# Refining a minibinder against a gamma-butyrobetaine hydroxylase-like domain

The target is a gamma-butyrobetaine hydroxylase-like N-terminal domain-containing protein from Gammaproteobacteria, possibly represented here by a single domain. Its binding site combines a strand near the N terminus with neighbouring loops, strands and short helices.

Target sequence: MDAPSALRNSRSETVLRLEWADGERQALSHARLRGACPCAQCKAARLRGVIATVDPDVRLERIALQGYGVQLVFSDGHERGIYPWDYLRELGGTP

Starting binder, 90 residues: SNYARVDPKKQFDIIRENLPNIVKDPSNVELLIIYLLREARGSKSTKAKILAFFDMFKRLRAQGKSAEEIAKELSDLLAIIVSELKAINQ

The binder pairs its first strand with target residues S5 to N9. Its first helix crosses target Q66 to Y68, while the following loop and second helix meet target P38 to A40 and R80 to D86.

All structures here are predicted, and every binding outcome is computed from their interfaces rather than measured. Each candidate is built from and compared with the reference, the best design so far. Changes always refer to the binder.

## Candidate 1

With Y3L, L32F and I34F, the candidate ranks far worse. The binder shifts to a different pose: position 3 leaves target A6 and R8, and position 32 leaves target Y68. Binder F34, at a previously uninvolved position, meets target Y87, E90, L91 and T94, which apparently cannot make up for the lost arrangement.

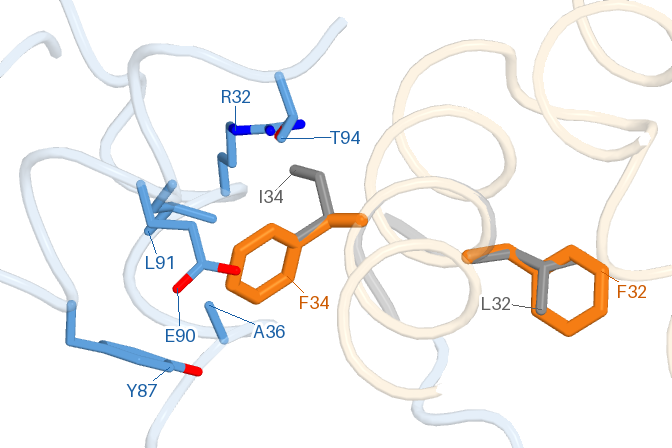
Binder changes I34F and L32F with target Y87, E90, L91 and T94, the old binder overlaid on the new pose (old side chains gray, new orange, target blue). Here and below, any dashes link polar atoms that lie close in one sampled model; the text follows the consensus of the predictions, so the two can differ.

## Candidate 2

Q11K, L32P and Y35R are expected to reduce affinity greatly. No reliable placement emerges. In the reference, binder Q11 hydrogen-bonds to target W85, while binder L32 and Y35 lie against target Y68. Proline may disrupt the second helix, though the other changes could also contribute.

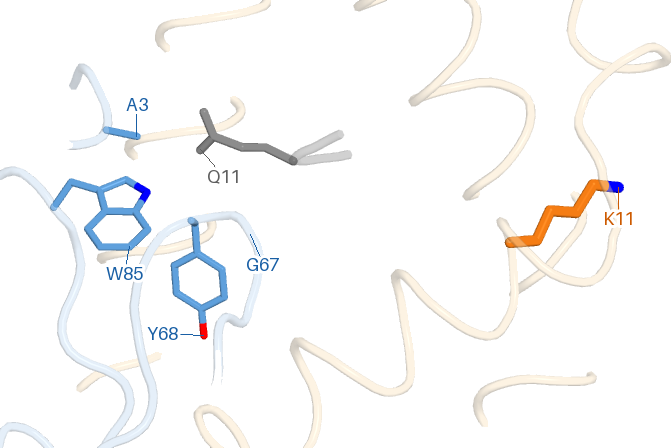
Binder change Q11K, overlaid on the reference pose, with target G67, Y68 and W85.

## Candidate 3

The pair N28W and R38L underperforms badly in silico. Binder N28 normally hydrogen-bonds to the backbone of target R80 and I82, and binder R38 forms a salt bridge with target D86. The replacements are poorly suited to these polar roles, which may explain why the complex cannot be modelled with confidence.

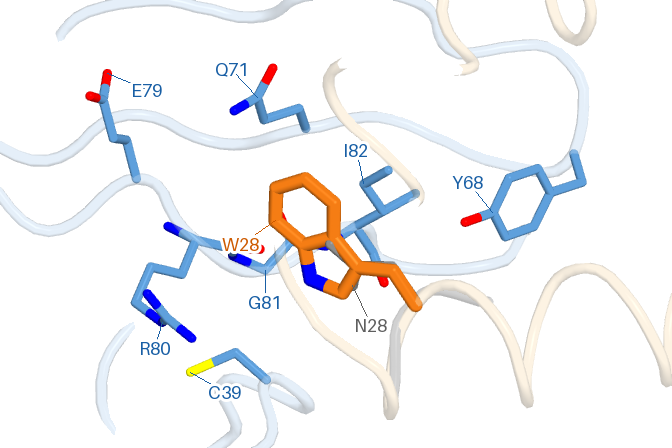
Binder change N28W, superimposed on the reference pose, with target Y68, R80, G81 and I82.

## Candidate 4

Combining I15T with K24I ranks much lower. The binding mode becomes uncertain. Binder K24 only grazes target R80, whereas binder I15 rests against target G67 and Y68, so the smaller, more polar threonine is the likelier cause.

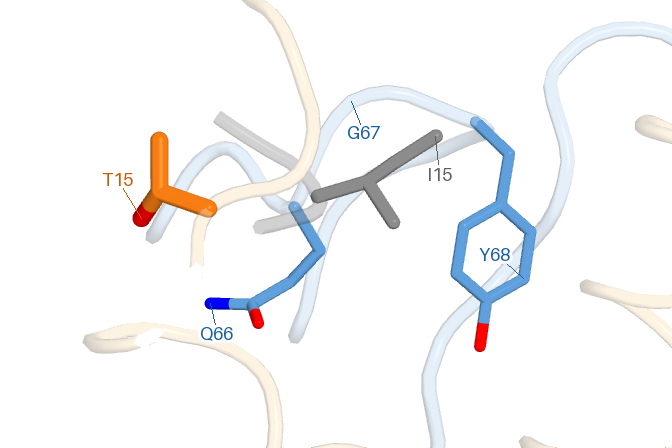
Binder change I15T, overlaid on the reference pose, with target Q66, G67 and Y68.

## Candidate 5

D25E, N28E and R38K together rank far worse. Binder E25 and K38 preserve the salt bridges to target R80 and D86. However, E25 loses its hold on target C39 and A40, and binder E28 gives up the hydrogen bonds to the backbone of target R80 and I82. Matching charges seems insufficient here: glutamate is longer than aspartate and, unlike asparagine, has no side-chain amide to donate a hydrogen bond.

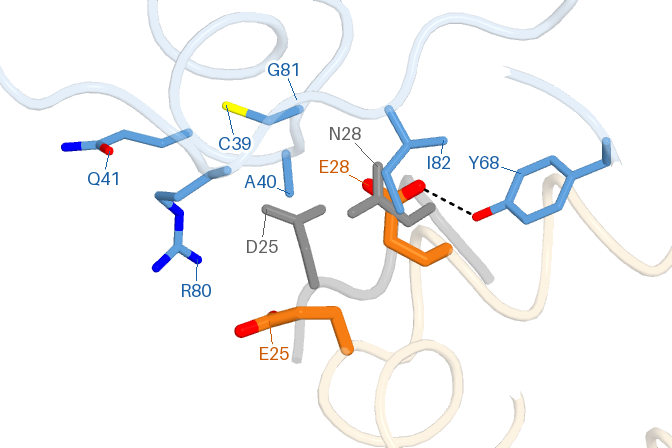
Binder changes N28E and D25E with target C39, A40, Y68, R80 and I82.

## Candidate 6

A large drop in affinity is expected from Q11Y, P26L and Y35I. They alter the binder residues facing target W85, A40 and Y68, respectively. With no dependable model of the complex, the contacts cannot show which matters most.

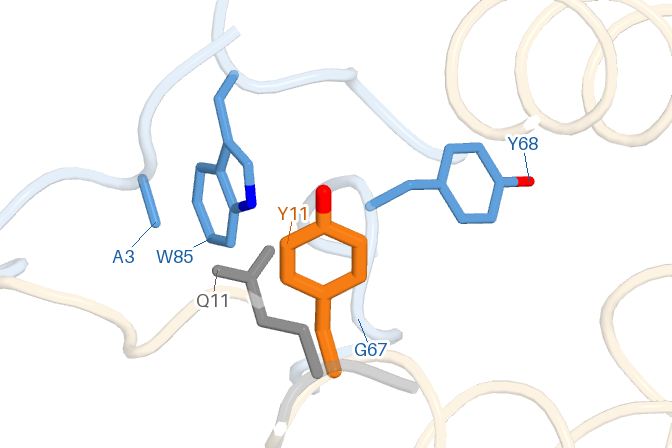
Binder change Q11Y, placed on the reference pose, with target G67, Y68 and W85.

## Candidate 7

The candidate carrying Y3I, N28Y and Y35L ranks much lower. Its position on the target is unresolved. It removes the binder's aromatic rings beside target R8 and Y68 and puts a bulky one where binder N28 reaches the target backbone. Crowding there is plausible but unproven.

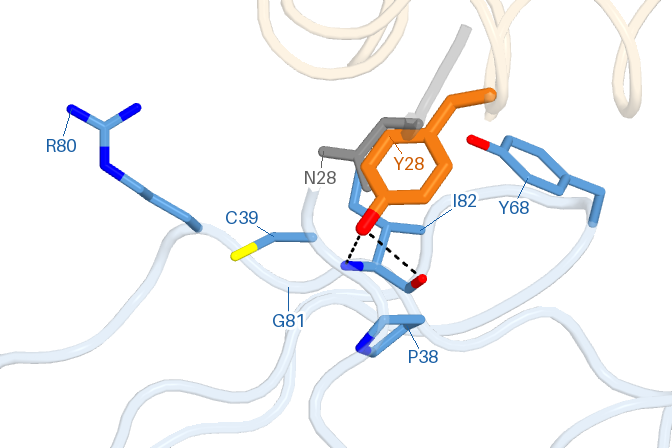
Binder change N28Y with target Y68, R80, G81 and I82.

## Candidate 8

L31V, L32Q and Y35M underperform by a wide margin in silico. No convincing pose is found. In the reference, binder L31 covers target P38 and P84, while binder L32 and Y35 meet target Y68. Making this helix face smaller and more polar probably weakens its hydrophobic fit.

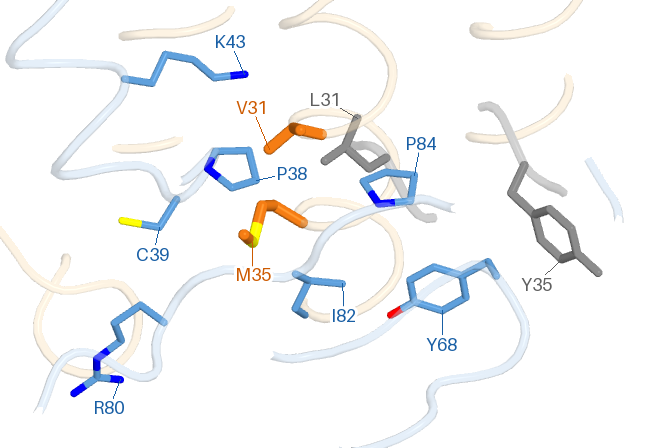
Binder changes L31V and Y35M with target P38, Y68, I82 and P84.

## Candidate 9

N21S plus Y35F ranks far worse. Binder N21 hydrogen-bonds to target Q66 and Q71, but the shorter serine scarcely reaches them. Binder F35 keeps contact with target Y68 while losing target M1. The missing hydrogen bonds are a reasonable explanation, although the second helix also loses contact with target P38.

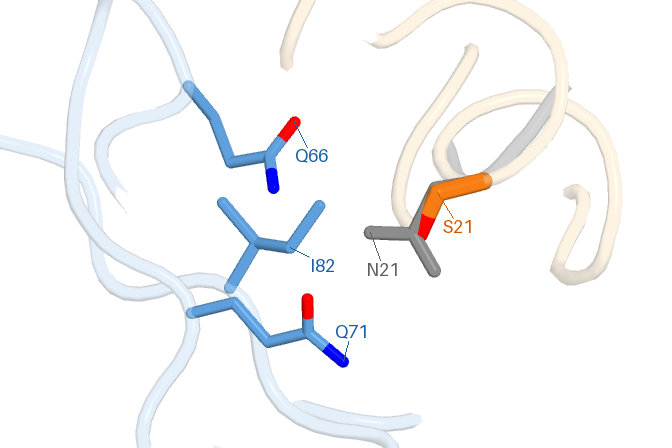
Binder change N21S with target Q66, Q71 and I82.

## Candidate 10

Y3E and I22E are expected to reduce affinity sharply. Binder E3 gains a salt bridge with target R8, and binder E22 a hydrogen bond with target Y68. Yet position 22 loses target I82 and brings a charge into a hydrophobic patch, a cost that may outweigh both gains.

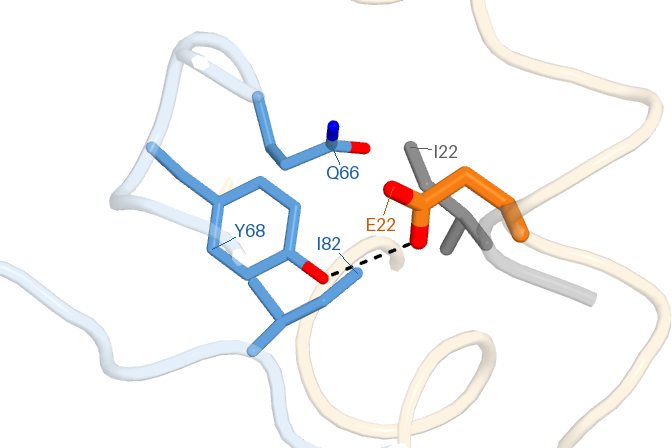
Binder change I22E with target Q66, Y68 and I82.

## Candidate 11

With V6L and L32V, the design ranks much lower. Binder V6 normally sits against target P4 and W85, and binder L32 against target Y68. Both replacements are hydrophobic, yet the pose becomes unreliable, suggesting that shape matters at one or both positions.

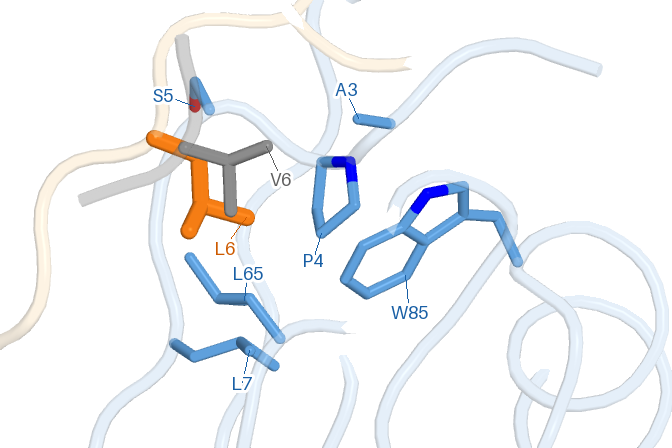
Binder change V6L with target P4, S5, L7 and W85.

## Candidate 12

Y3E, V6W and D25G underperform heavily in silico. The prediction settles on no trustworthy arrangement. Tryptophan may be too large beside target P4 and W85, and glycine removes the side chain that connects the binder loop to target A40 and R80.

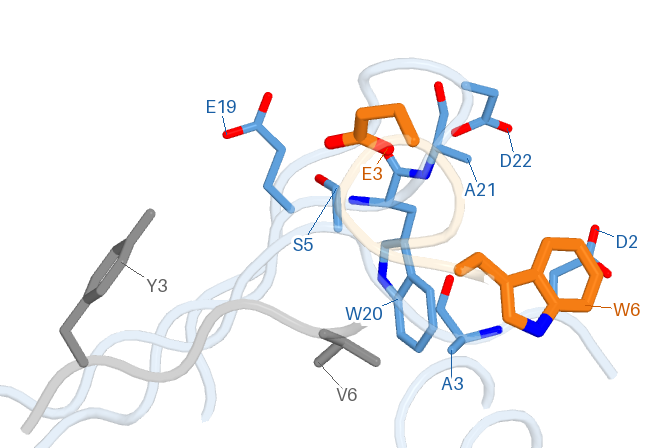
Binder changes V6W and Y3E, overlaid on the reference pose, with target D2, A3, S5 and W20.

## Candidate 13

The combination of N18S and D25Y ranks far worse. The docking is again doubtful. Serine shortens the binder side chain beside target Q66, while tyrosine cannot reproduce binder D25's salt bridge with target R80. Either could contribute.

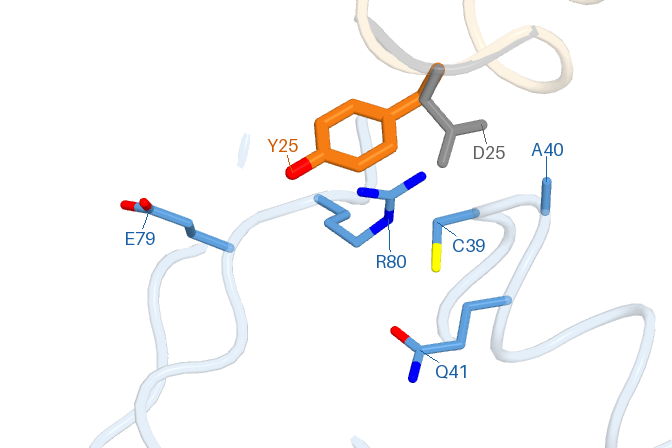
Binder change D25Y, superimposed on the reference pose, with target C39, A40 and R80.

## Candidate 14

S1P, I22L and E30A are expected to reduce affinity substantially. Binder P1 loses a hydrogen bond to the backbone of target N9, and binder A30 loses a marginal contact with target K43. Binder L22 still meets target Y68 and I82. These modest differences do not explain so large a drop.

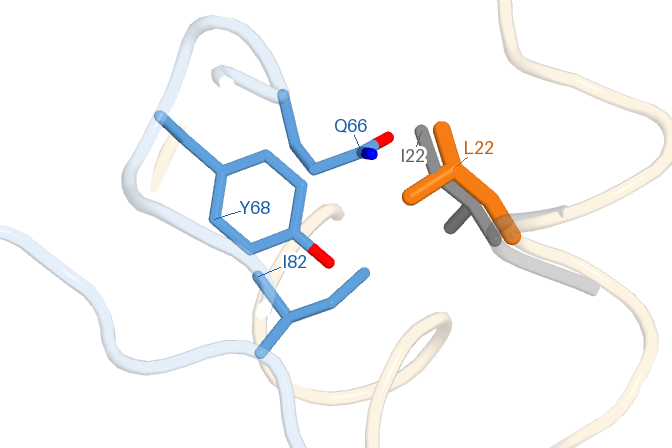
Binder change I22L with target Q66, Y68 and I82.

## Candidate 15

With S27D and L31Y, the candidate ranks better. Binder D27 gives up contact with target C39 but forms a salt bridge with target K43. Binder Y31 stays against target P38 and P84, and aromatic rings often stack well on prolines. Either change could be responsible, and both pass into the new reference.

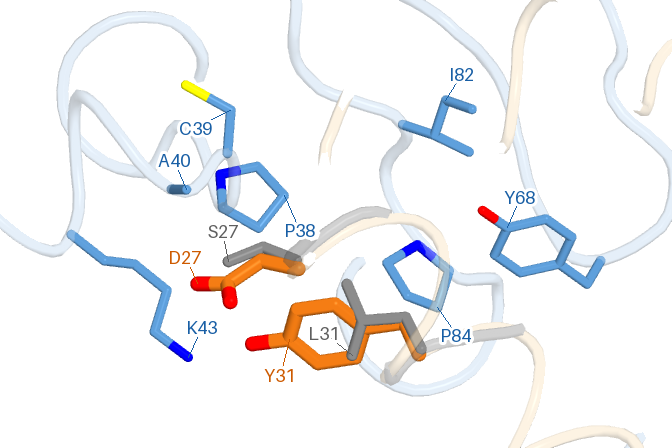
Binder changes S27D and L31Y with target P38, A40, K43 and P84.

## Candidate 16

N2Q and A4V leave the ranking about the same. Both keep the backbone pairing with target N9 and L7. Binder V4 reaches target I63 as well as L65, while binder Q2 loses the hydrogen bond to target R11 seen in the current reference. The effects may cancel or simply be small. The reference is unchanged.

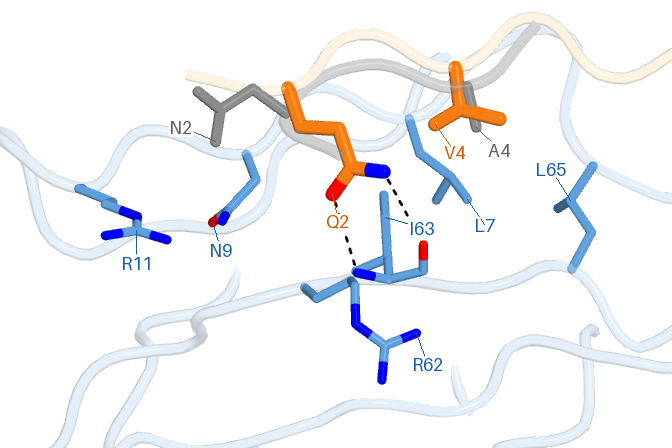
Binder changes N2Q and A4V with target L7, N9, R11, I63 and L65.

## Candidate 17

Y3I, A4V and D27S are expected to enhance affinity. Binder V4 nestles among target L7, I63 and L65, and binder I3 keeps contact with target R8. Both are beta-branched residues, which generally suit strands. The restored binder S27 hydrogen-bonds to target K43 and the backbone of target P38, while binder E30 takes over the salt bridge to K43.

No single change can be credited, especially as A4V brought no net gain alongside N2Q. This candidate becomes the reference, carrying Y31 forward.

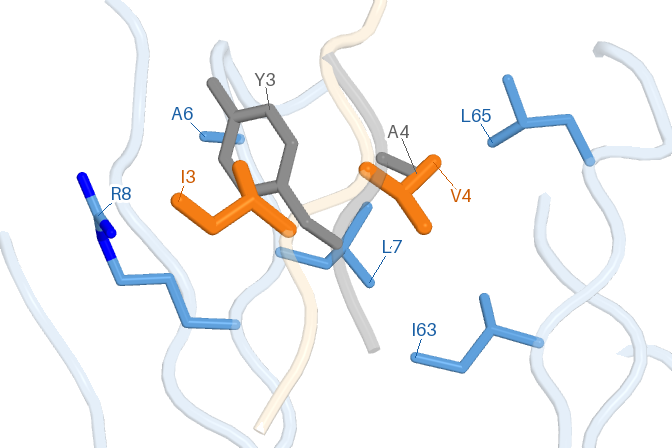
Binder changes A4V and Y3I with target A6, L7, R8, I63 and L65.

## Candidate 18

V4L, I15L and E39K rank about level with the reference. Binder L4 meets the same target residues as valine, and binder L15 keeps target Y68 but loses G67. Binder K39 turns a like-charge encounter with target D2 into a salt bridge, though binder V6 loses contact with target P4 and W85. Gains and losses may balance, and none of the changes is kept.

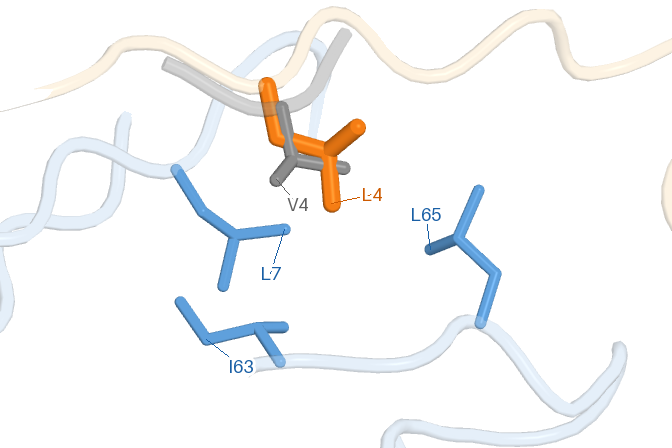
Binder change V4L with target L7, I63 and L65.

## Candidate 19

I14H with I15Q ranks far lower. Binder H14 loses target L65, and binder Q15 loses target Y68. Both remain beside target G67, but these polar side chains probably cover the hydrophobic surface less well than the isoleucines. The reference stands.

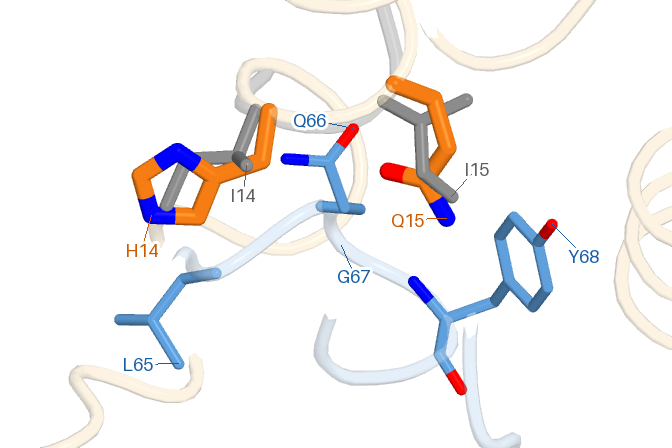
Binder changes I14H and I15Q with target L65, Q66, G67 and Y68.

## What the predictions favor

The best design overall is candidate 17, which differs from the start by Y3I, A4V and L31Y. It ranks far better than the starting binder, and its interface is predicted with confidence.

Final sequence: SNIVRVDPKKQFDIIRENLPNIVKDPSNVEYLIIYLLREARGSKSTKAKILAFFDMFKRLRAQGKSAEEIAKELSDLLAIIVSELKAINQ

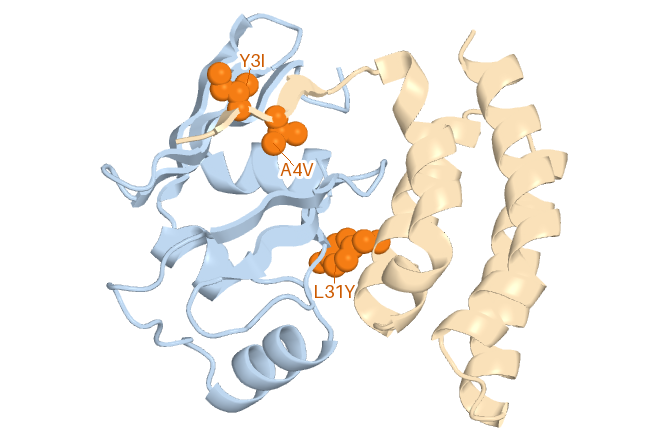
The final complex, with the target pale blue, the binder pale orange and the side chains that differ from the start as orange spheres.

Because changes come in groups, the preferences at individual positions are inferences. Along the target's N-terminal strand, the predictions favor backbone pairing through binder positions 2, 4 and 6. Valine or leucine at 4 fits against target L7, I63 and L65, while compact valine suits position 6.

Around target Y68, they favor hydrophobic coverage from binder I15, I22, L32 and Y35, with binder I14 beside target L65 and binder Y31 over target P38, P84 and Y87.

The polar contacts appear to need exact reach: binder N21 for target Q66 and Q71, binder D25 for target A40 and R80, and binder N28 for the backbone of target R80 and I82. Binder E30 and R38 complement target K43 and D86.

The predictions argue against larger side chains at binder positions 6, 25 and 28, polar replacements at 14, 15, 22 and 32, and proline in the middle of the second helix. They also give little support to adding a salt bridge at the cost of an existing close fit.